# Side-chain replacements in a minibinder against the KH domain of ribosomal protein uS3

The target was the KH type-2 domain of small ribosomal subunit protein uS3 from Syntrophobacter fumaroxidans.

Target sequence: IRDYIKARLYHAGIAKVEIERAANKVKIRIFTARPGIVIGKKGAEIETLRRDLERKFKREILIDIQEVR

Starting minibinder sequence: GDDDLDYLLDKTFVVEDEDGIFTIDLLVARNEDGRVVVIIYYRDEDGNLRVTFFVANSDPLESVKEAKEILEMPKLEGGFERVANLIYEVLNQ

The two are predicted to dock like this:
């Protein structure tokens, strides 16, 4: 899963991806130099990522994005 | 785009707490599955962007509270409360 996220978002300059299960949910924290690329126009790209991850984890997904540098 | 989001709310507001003044951008949308998704943007005291993205289930206020706890963002406690109230207001029109 981490490798999938890194490959999908390579052009956004991913520094780190943290994945944690919390209760019945999965928290994904993405450290990136280009948060706008991860989010996409008005959230379009990050929603697509959330749906794909929800299918892979079979859990509700929360995504936190943190700009670095 | 790819997700066909139907935007319900796009709001910017200011939160002041003991650590300073923060501008919060809130986006609420309905996705293709009919579920409500929430995007919260703010800049921390170092100027770095923080963005939180989650699905608001049948109880949006509980979903916001859960997201706040899971993501451990205590500096925006009042900001998340206003976010929850805005989501509640939009969905209960």
């Amino acid at each position: 899963i981490r490798d999938y996220i890194k490959a999908r978002l390579y052009h956004a300059g991913i520094a780190k991806v943290e994945i944690e299960r919390a209760a019945n949910k999965v928290k994904i924290r993405i450290f990136t130099a280009r948060p706008g690329i991860v989010i996409g126009k008005k959230g379009a790209e990050i929603e697509t990522l959330r749906r794909d991850l929800e299918r892979k984890f079979k859990r509700e997904i929360l995504i936190d994005i943190q700009e670095v540098r | 785009g790819d997700d066909d989001l139907d935007y319900l709310l796009d709001k910017t507001f200011v939160v002041e707490d003991e650590d300073g003044i923060f501008t919060i951008d809130l986006l609420v949308a309905r996705n293709e599955d009919g579920r409500v998704v929430v995007i919260i943007y703010y800049r921390d005291e170092d100027g770095n962007l923080r963005v939180t993205f989650f699905v608001a289930n049948s109880d949006p206020l509980e979903s916001v509270k859960e997201a706040k706890e899971i993501l451990e963002m205590p500096k925006l406690e009042g900001g998340f409360e206003r976010v929850a109230n805005l989501i509640y207001e939009v969905l209960n029109q």

All structures and effects described here were computed rather than measured.

## Thr52Ala + Phe53Tyr

Both replacements lay in the binder's fourth strand, which paired with a target strand. Thr52 grazed target Ile63 and Asp64, while Phe53 rested against target Ile46, Glu47 and Arg50 and shared a backbone hydrogen bond with Ile63. The predicted result was enhanced binding, and this mutant became the working design. Tyr53 kept those contacts, added packing against target Ile63 and hydrogen-bonded to Glu47, while Ala52 only brushed Ile63. The new hydroxyl plausibly suited a partly nonpolar site bordered by a carboxylate, although neither replacement was tested alone.

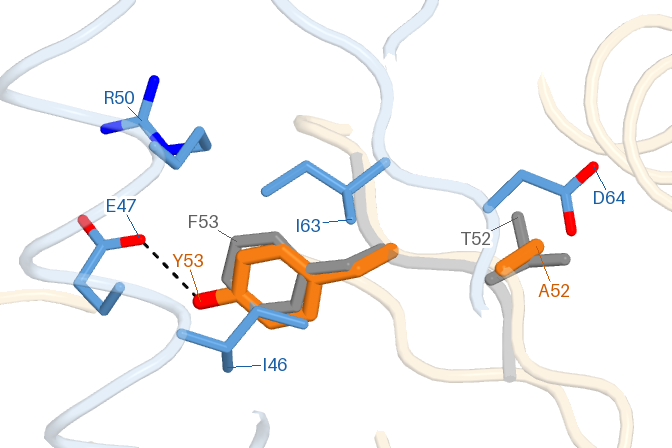
Thr52Ala + Phe53Tyr beside target Ile46, Glu47, Arg50, Ile63 and Asp64, with old side chains in gray, new ones in orange and target residues in blue. Here and below, any dashes link polar atoms that lie close in one sampled model; the discussion ignores those that don't recur across predictions.

## Asp2Pro + Phe80Ile

Neither Asp2, in the binder's N-terminal loop, nor Phe80, in its second helix, touched the target consistently. Modelled target engagement improved, and both replacements were carried into the working design. The new residues also lacked lasting contacts, but binder Ile70 now reached target Ala22, binder Glu72 formed a salt bridge with target Lys27, and binder Met73 met target Asp64. The benefit was presumably indirect, perhaps through a small adjustment of the binder's fold.

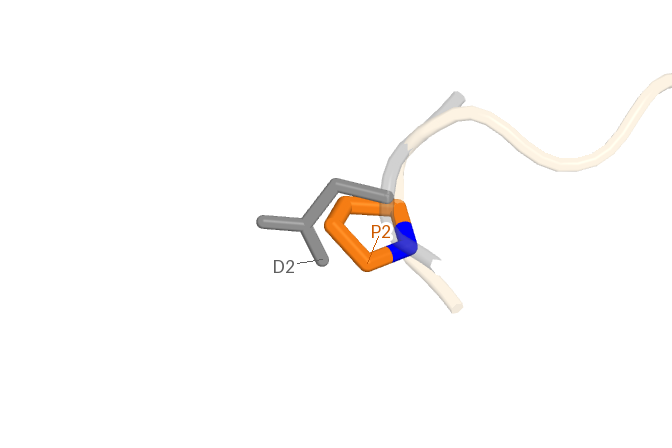
Asp2Pro, with no target residue near enough to be drawn.

## Tyr7Arg + Val51Gln

Tyr7, in the binder's first strand, lay against target Lys42, and Val51, in the fourth, against target Ile39 and Ile65. The mutant was predicted to bind far more weakly than the working design and was not kept. Arg7 made no stable contact, and binder Leu5 lost its backbone hydrogen bond to target Lys42. Gln51 retained valine's contacts but placed a polar amide against isoleucines. Either that mismatch or an arginine introduced near a lysine could have been responsible.

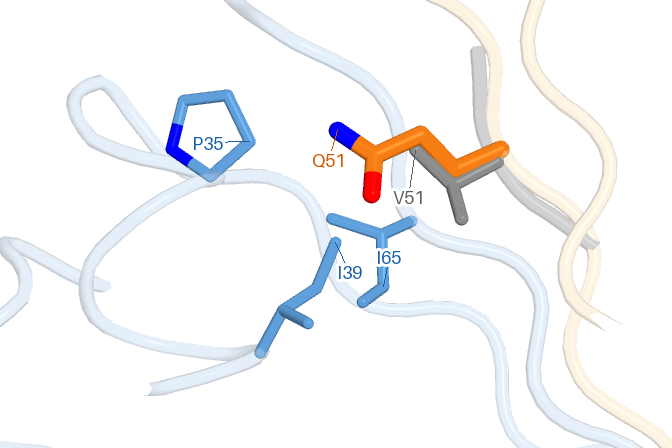
Val51Gln beside target Pro35, Ile39 and Ile65.

## Leu49Ser + Leu71Ile

Leu49, in the binder's fourth strand, contacted target Pro35 and Glu67, and Leu71, in its first helix, contacted target Lys27 and Leu62. Predicted binding was impaired, and the working design was retained. Ser49 hydrogen-bonded to target Glu67 but no longer reached Pro35. Ile71 exchanged target Lys27 for Asp64, and the salt bridge from binder Glu72 to Lys27 disappeared. Leucine's length and shape probably fitted one or both sites better.

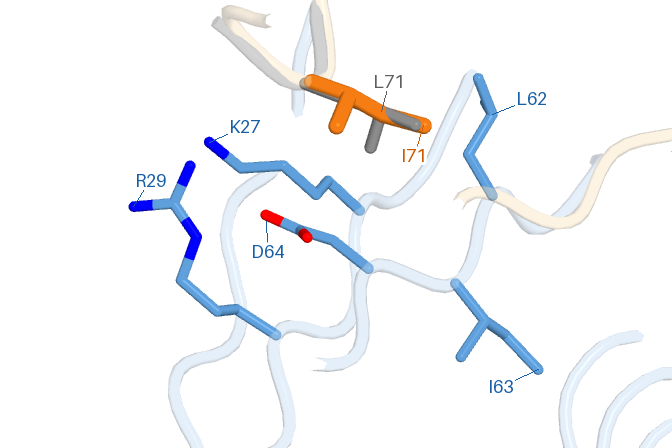
Leu71Ile beside target Lys27, Arg29, Leu62, Ile63 and Asp64.

## Leu49Arg + Val51Met

Binder Leu49 and Val51 together covered the nonpolar target residues Pro35, Ile39 and Ile65. Computed engagement was reduced, and neither replacement was adopted. Arg49 left target Pro35 and formed a salt bridge with Glu67, but binder Arg43 lost its own bridge to that glutamate. Met51 kept valine's contacts and extended to target Pro35. The new charge pair thus appeared to displace an existing one, and the wider reach of methionine evidently did not compensate.

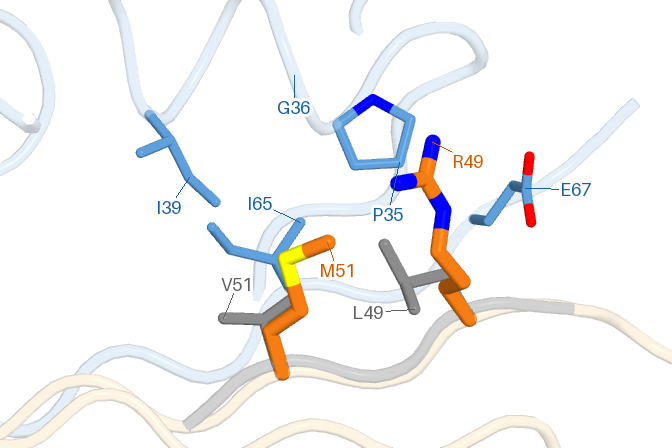
Leu49Arg + Val51Met beside target Pro35, Gly36, Ile39, Ile65 and Glu67.

## Arg50Asn + Val55Tyr

In the fourth strand, binder Arg50 formed a salt bridge with target Asp64 and lay against Gln66, close to the like charge of target Arg29. Binder Val55 touched the target's own Arg50. The mutant was modelled as a much weaker binder and was discarded. Asn50 only skimmed target Ile65 and Gln66, whereas Tyr55 gained a hydrogen bond to target Arg50 and contact with Glu60. Loss of the Asp64 bridge may have outweighed these gains, though the bulk of tyrosine could also have been costly.

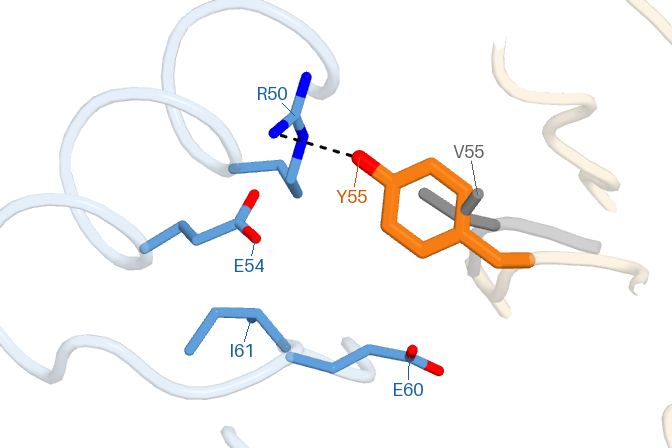
Val55Tyr beside target Arg50, Glu54, Glu60 and Ile61.

## Arg50Tyr + Pro60Asp

Binder Arg50, the partner of target Asp64 and Gln66, was replaced along with Pro60, a first-helix residue without persistent target contact. A large impairment of binding was predicted, leaving the working design unchanged. Tyr50 still lay against target Gln66 but offered no charge to Asp64, and Asp60 remained outside the interface. The missing salt bridge was again a likely cause, although an effect of Asp60 on the helix could not be excluded.

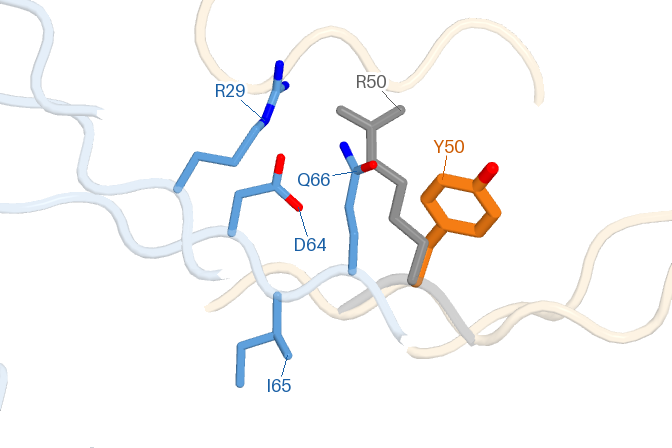
Arg50Tyr beside target Arg29, Asp64, Ile65 and Gln66.

## Glu32Ile + Tyr53Ser

Binder Glu32, in a loop, paired with target Arg51, while binder Tyr53 sat among target Ile46, Glu47, Arg50 and Ile63. Predicted engagement fell below that of the working design, which was retained. Ile32 scarcely reached target Arg51. Ser53 preserved the backbone hydrogen bond but packed only against target Ile46 and made no bond to Glu47. Serine was probably too small for this site, and the lost charge pair may have added to the cost.

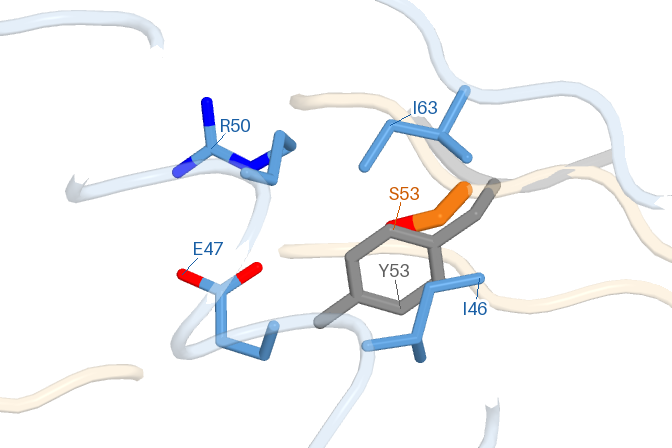
Tyr53Ser beside target Ile46, Glu47, Arg50 and Ile63.

## Arg50Gly + Glu72Leu

Binder Arg50 bridged to target Asp64, and Glu72, in the loop after the binder's first helix, to target Lys27 and Arg29. By the model's reckoning this mutant was a weaker binder, and it was set aside. Gly50 and Leu72 made only marginal contacts. Binder Tyr42 acquired hydrogen bonds to target Asp64 and Gln66, but these apparently could not substitute for complementary charges on this part of the target's sheet.

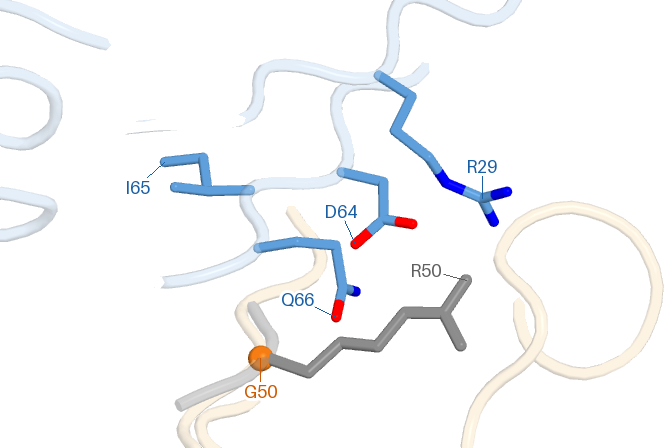
Arg50Gly beside target Arg29, Asp64, Ile65 and Gln66.

## Asp33Tyr + Met73Arg

Both positions lay in binder loops, where Asp33 formed a salt bridge with target Arg51 and Met73 rested on target Asp64. Predicted binding was severely impaired, and the mutant was dropped. Tyr33 met target Arg51 through packing and a hydrogen bond, while Arg73 found no lasting partner. Binder Val51 also separated from target Ile39, and binder Ile70 lost its backbone bond to target Lys27. A neutral ring may have served arginine less well than a carboxylate did, but the disturbance seemed to extend across the interface.

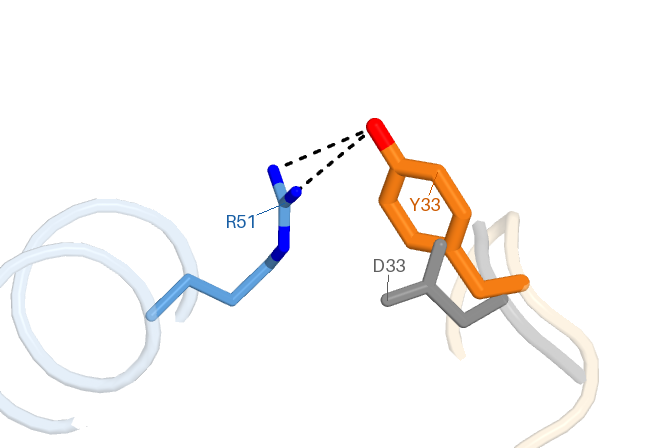
Asp33Tyr beside target Arg51.

## Asp46Glu + Leu71Thr

Binder Asp46, in a loop, grazed target Arg69, and binder Leu71 lay against target Lys27 and Leu62. Modelled engagement was reduced, so the working design stood. Glu46 remained marginal despite its extra length. Thr71, like Ile71 before it, contacted target Asp64 in place of Lys27, and binder Glu72 again lost its bridge to Lys27. This repetition suggested that beta-branched side chains fitted position 71 poorly.

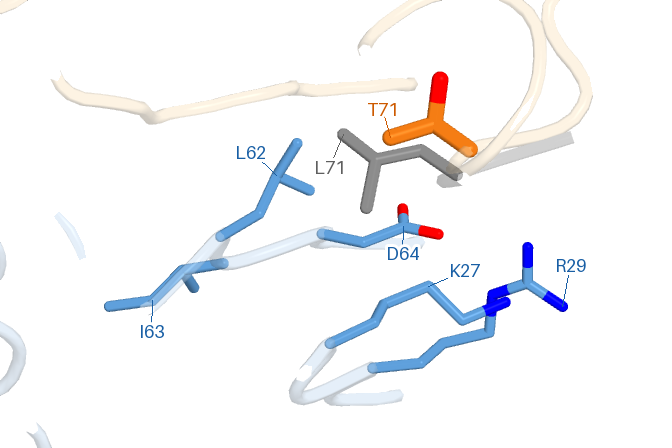
Leu71Thr beside target Lys27, Arg29, Leu62, Ile63 and Asp64.

## Ala52Thr + Tyr53Asn

Binder Ala52, which brushed target Ile63, reverted to threonine, and binder Tyr53 was replaced in its site among target Ile46, Glu47, Arg50 and Ile63. The mutant was computed to be a weaker binder and was not adopted. Thr52 contacted target Asp64. Asn53 kept a hydrogen bond to target Glu47 but lost the packing against Glu47 and Ile63. That bond therefore seemed insufficient without the ring, although the reversion may have contributed.

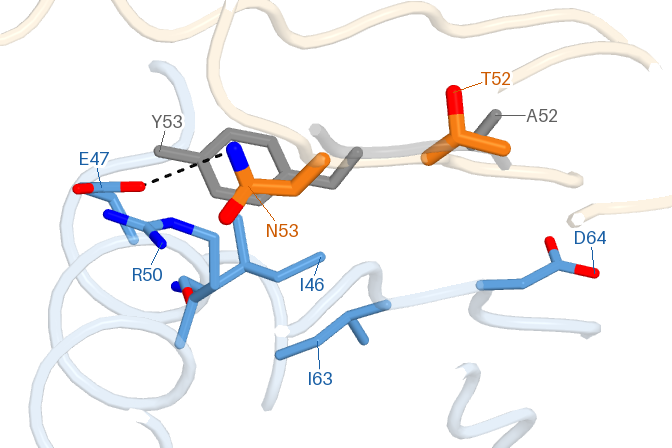
Ala52Thr + Tyr53Asn beside target Ile46, Glu47, Arg50, Ile63 and Asp64.

## Leu5Pro + Leu49Glu

Leu5, in the binder's N-terminal loop, shared a backbone hydrogen bond with target Lys42 and touched Gly43 and Glu47. Binder Leu49 contacted target Pro35 and Glu67. The predicted consequence was impaired binding, and neither replacement was kept. Pro5, which has no amide hydrogen to donate, lost steady contact with the target. Glu49 retained its backbone bonds but left target Pro35 and brought a negative charge close to Glu67. Both changes were plausible liabilities.

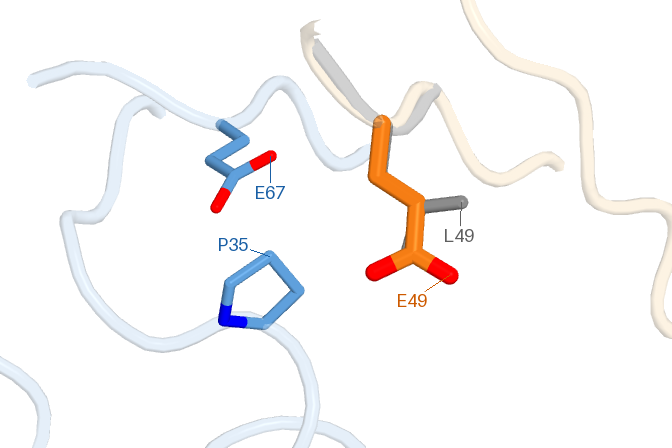
Leu49Glu beside target Pro35 and Glu67.

## Asp3Pro + Asp25Thr

Asp3, in the binder's N-terminal loop, touched target Ala44, hydrogen-bonded to Thr48 and bridged to Arg51. Asp25, in the binder's second strand, had no regular target partner. Predicted engagement was comparable to that of the working design, which stayed in place. Pro3 only grazed target Ala44, and Thr25 remained uninvolved. The contacts of Asp3 thus appeared dispensable, or were offset by changes such as a new salt bridge from binder Arg35 to target Glu60.

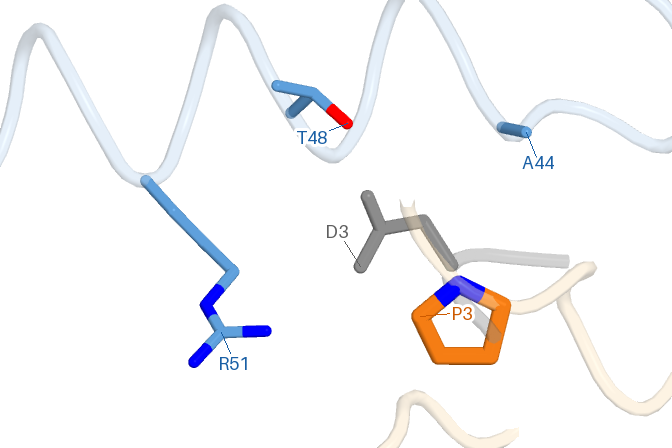
Asp3Pro beside target Ala44, Thr48 and Arg51.

## Tyr53Leu + Leu71Phe

Binder Tyr53 lay between the target's helix and strand, hydrogen-bonded to target Glu47, while binder Leu71 touched target Lys27 and Leu62. The mutant was expected to bind more weakly and was not carried forward. Leu53 kept target Ile46, Arg50 and Ile63 but lost Glu47 altogether. Phe71 retained leucine's contacts and spread onto target Ile63 and Asp64. The loss at Glu47 offered one explanation, and crowding by the larger ring at position 71 another.

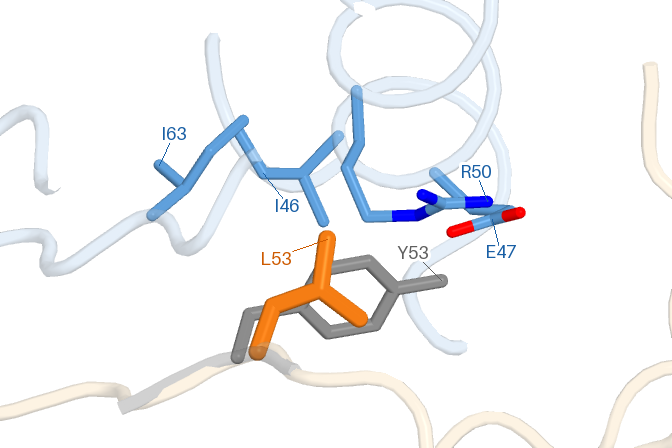
Tyr53Leu beside target Ile46, Glu47, Arg50 and Ile63.

## Leu71Tyr + Glu72Asp

At the end of the binder's first helix, Leu71 rested on target Lys27 and Leu62, and the adjacent Glu72 paired with target Lys27 and Arg29. Computed binding was greatly impaired, and the working design was retained. The mutant could not be placed reliably on the target, so no contacts were available to explain the result. A bulkier ring beside a shorter acid might have spoiled the fit, but this remained conjecture.

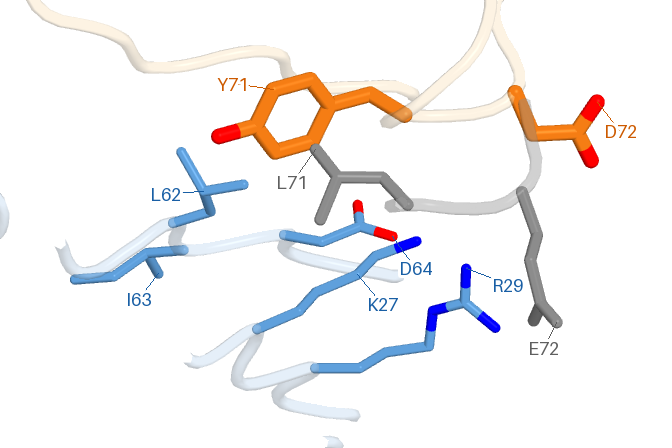
Leu71Tyr + Glu72Asp with target Lys27, Arg29, Leu62, Ile63 and Asp64.

## Asn31Tyr + Arg50Tyr

Asn31, in the binder's second strand, hydrogen-bonded to target Glu47, and binder Arg50 bridged to target Asp64. Modelled engagement was sharply reduced, and the mutant was discarded. Tyr31 lay against target Glu47 and Tyr50 against target Gln66, but both polar interactions were gone. As with the earlier mutants at binder position 50, removal of the charge facing Asp64 was a likely contributor.

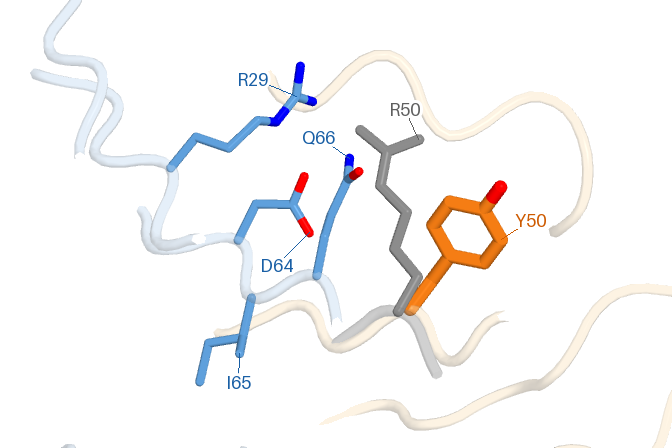
Arg50Tyr with target Arg29, Asp64, Ile65 and Gln66.

## Asp3Ser + Arg35Ser

Binder Asp3 contacted target Ala44, Thr48 and Arg51. Arg35, in the binder's third strand, bridged to target Glu54 while lying near target Arg50. The mutant was predicted to be a far weaker binder and was not kept. Ser3 hydrogen-bonded to target Thr48 and touched Glu47, while Ser35 hardly reached target Arg50, and neither formed a salt bridge. Because the mutant carrying Pro3 had been tolerated, the lost Glu54 bridge was the likelier cause, though it was not isolated.

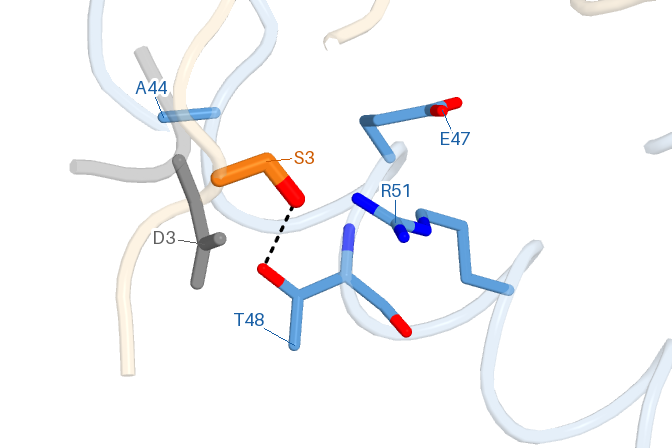
Asp3Ser beside target Ala44, Glu47, Thr48 and Arg51.

## Asn31Arg + Gly47Glu

Binder Asn31 hydrogen-bonded to target Glu47, and binder Gly47, in the fourth strand, made a backbone hydrogen bond to target Arg69. A large loss of predicted binding followed, and the working design was unchanged. Arg31 formed salt bridges with target Glu47 and Glu54 but also approached target Arg50 and Arg51. The binder's new Glu47 lost the Arg69 bond and only brushed target Glu67. Repulsion among the arginines, or loss of glycine's backbone freedom, may have outweighed the new bridges.

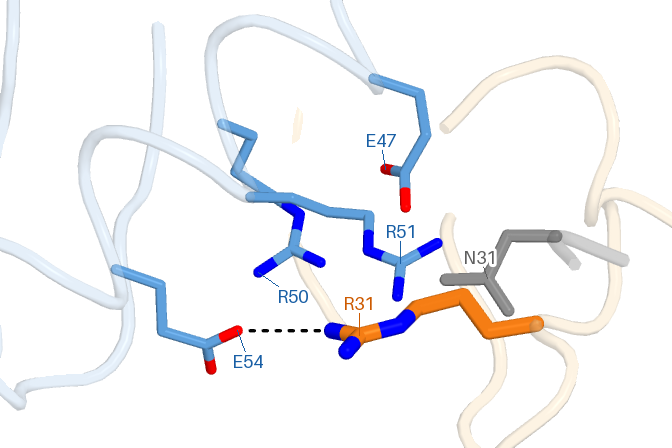
Asn31Arg beside target Glu47, Arg50, Arg51 and Glu54.

## Thr52Ala + Phe53Tyr + Asp2Pro + Phe80Ile

The best design overall carried these four replacements. Its interface was modelled with confidence, and its predicted binding was far better than that of the starting minibinder.

Final sequence: GPDDLDYLLDKTFVVEDEDGIFTIDLLVARNEDGRVVVIIYYRDEDGNLRVAYFVANSDPLESVKEAKEILEMPKLEGGIERVANLIYEVLNQ

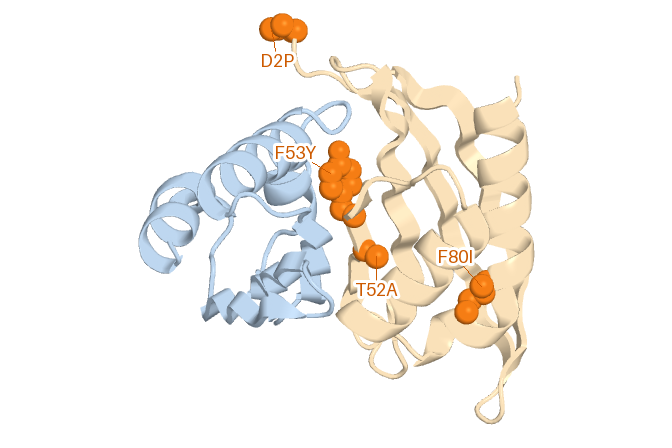
The whole final complex, with the target in pale blue, the binder in pale orange and the side chains that differ from the start as orange spheres.

The predictions favored a binder whose fourth strand paired with target Ile63, Ile65 and Glu67 through the backbone of positions 53, 51 and 49. Because replacements came in pairs, the preferences at single positions were inferences. Along that binder strand they were leucine at 49 against target Pro35, arginine at 50 opposite target Asp64, a compact nonpolar valine at 51 against target Ile39 and Ile65, and tyrosine at 53, supplying both ring packing and a hydrogen bond to target Glu47.

Around the strand, the favored binder had Leu71 against target Lys27 and Leu62, Leu5 bonded to the backbone of target Lys42, and a small, neutral Asn31 at target Glu47. Its charges complemented the target's: binder Glu32 and Asp33 faced Arg51, binder Arg35 faced Glu54, and binder Glu72 faced Lys27 and Arg29. Binder Pro2 and Ile80 were favored as a pair despite lying outside the interface.

The predictions argued against polar side chains at binder positions 49 and 51, neutral ones at 50, smaller ones at 53, and beta-branched or aromatic ones at 71. They also disfavored trading salt bridges for bulk, or adding a charge where its partner was already engaged or like charges lay close by.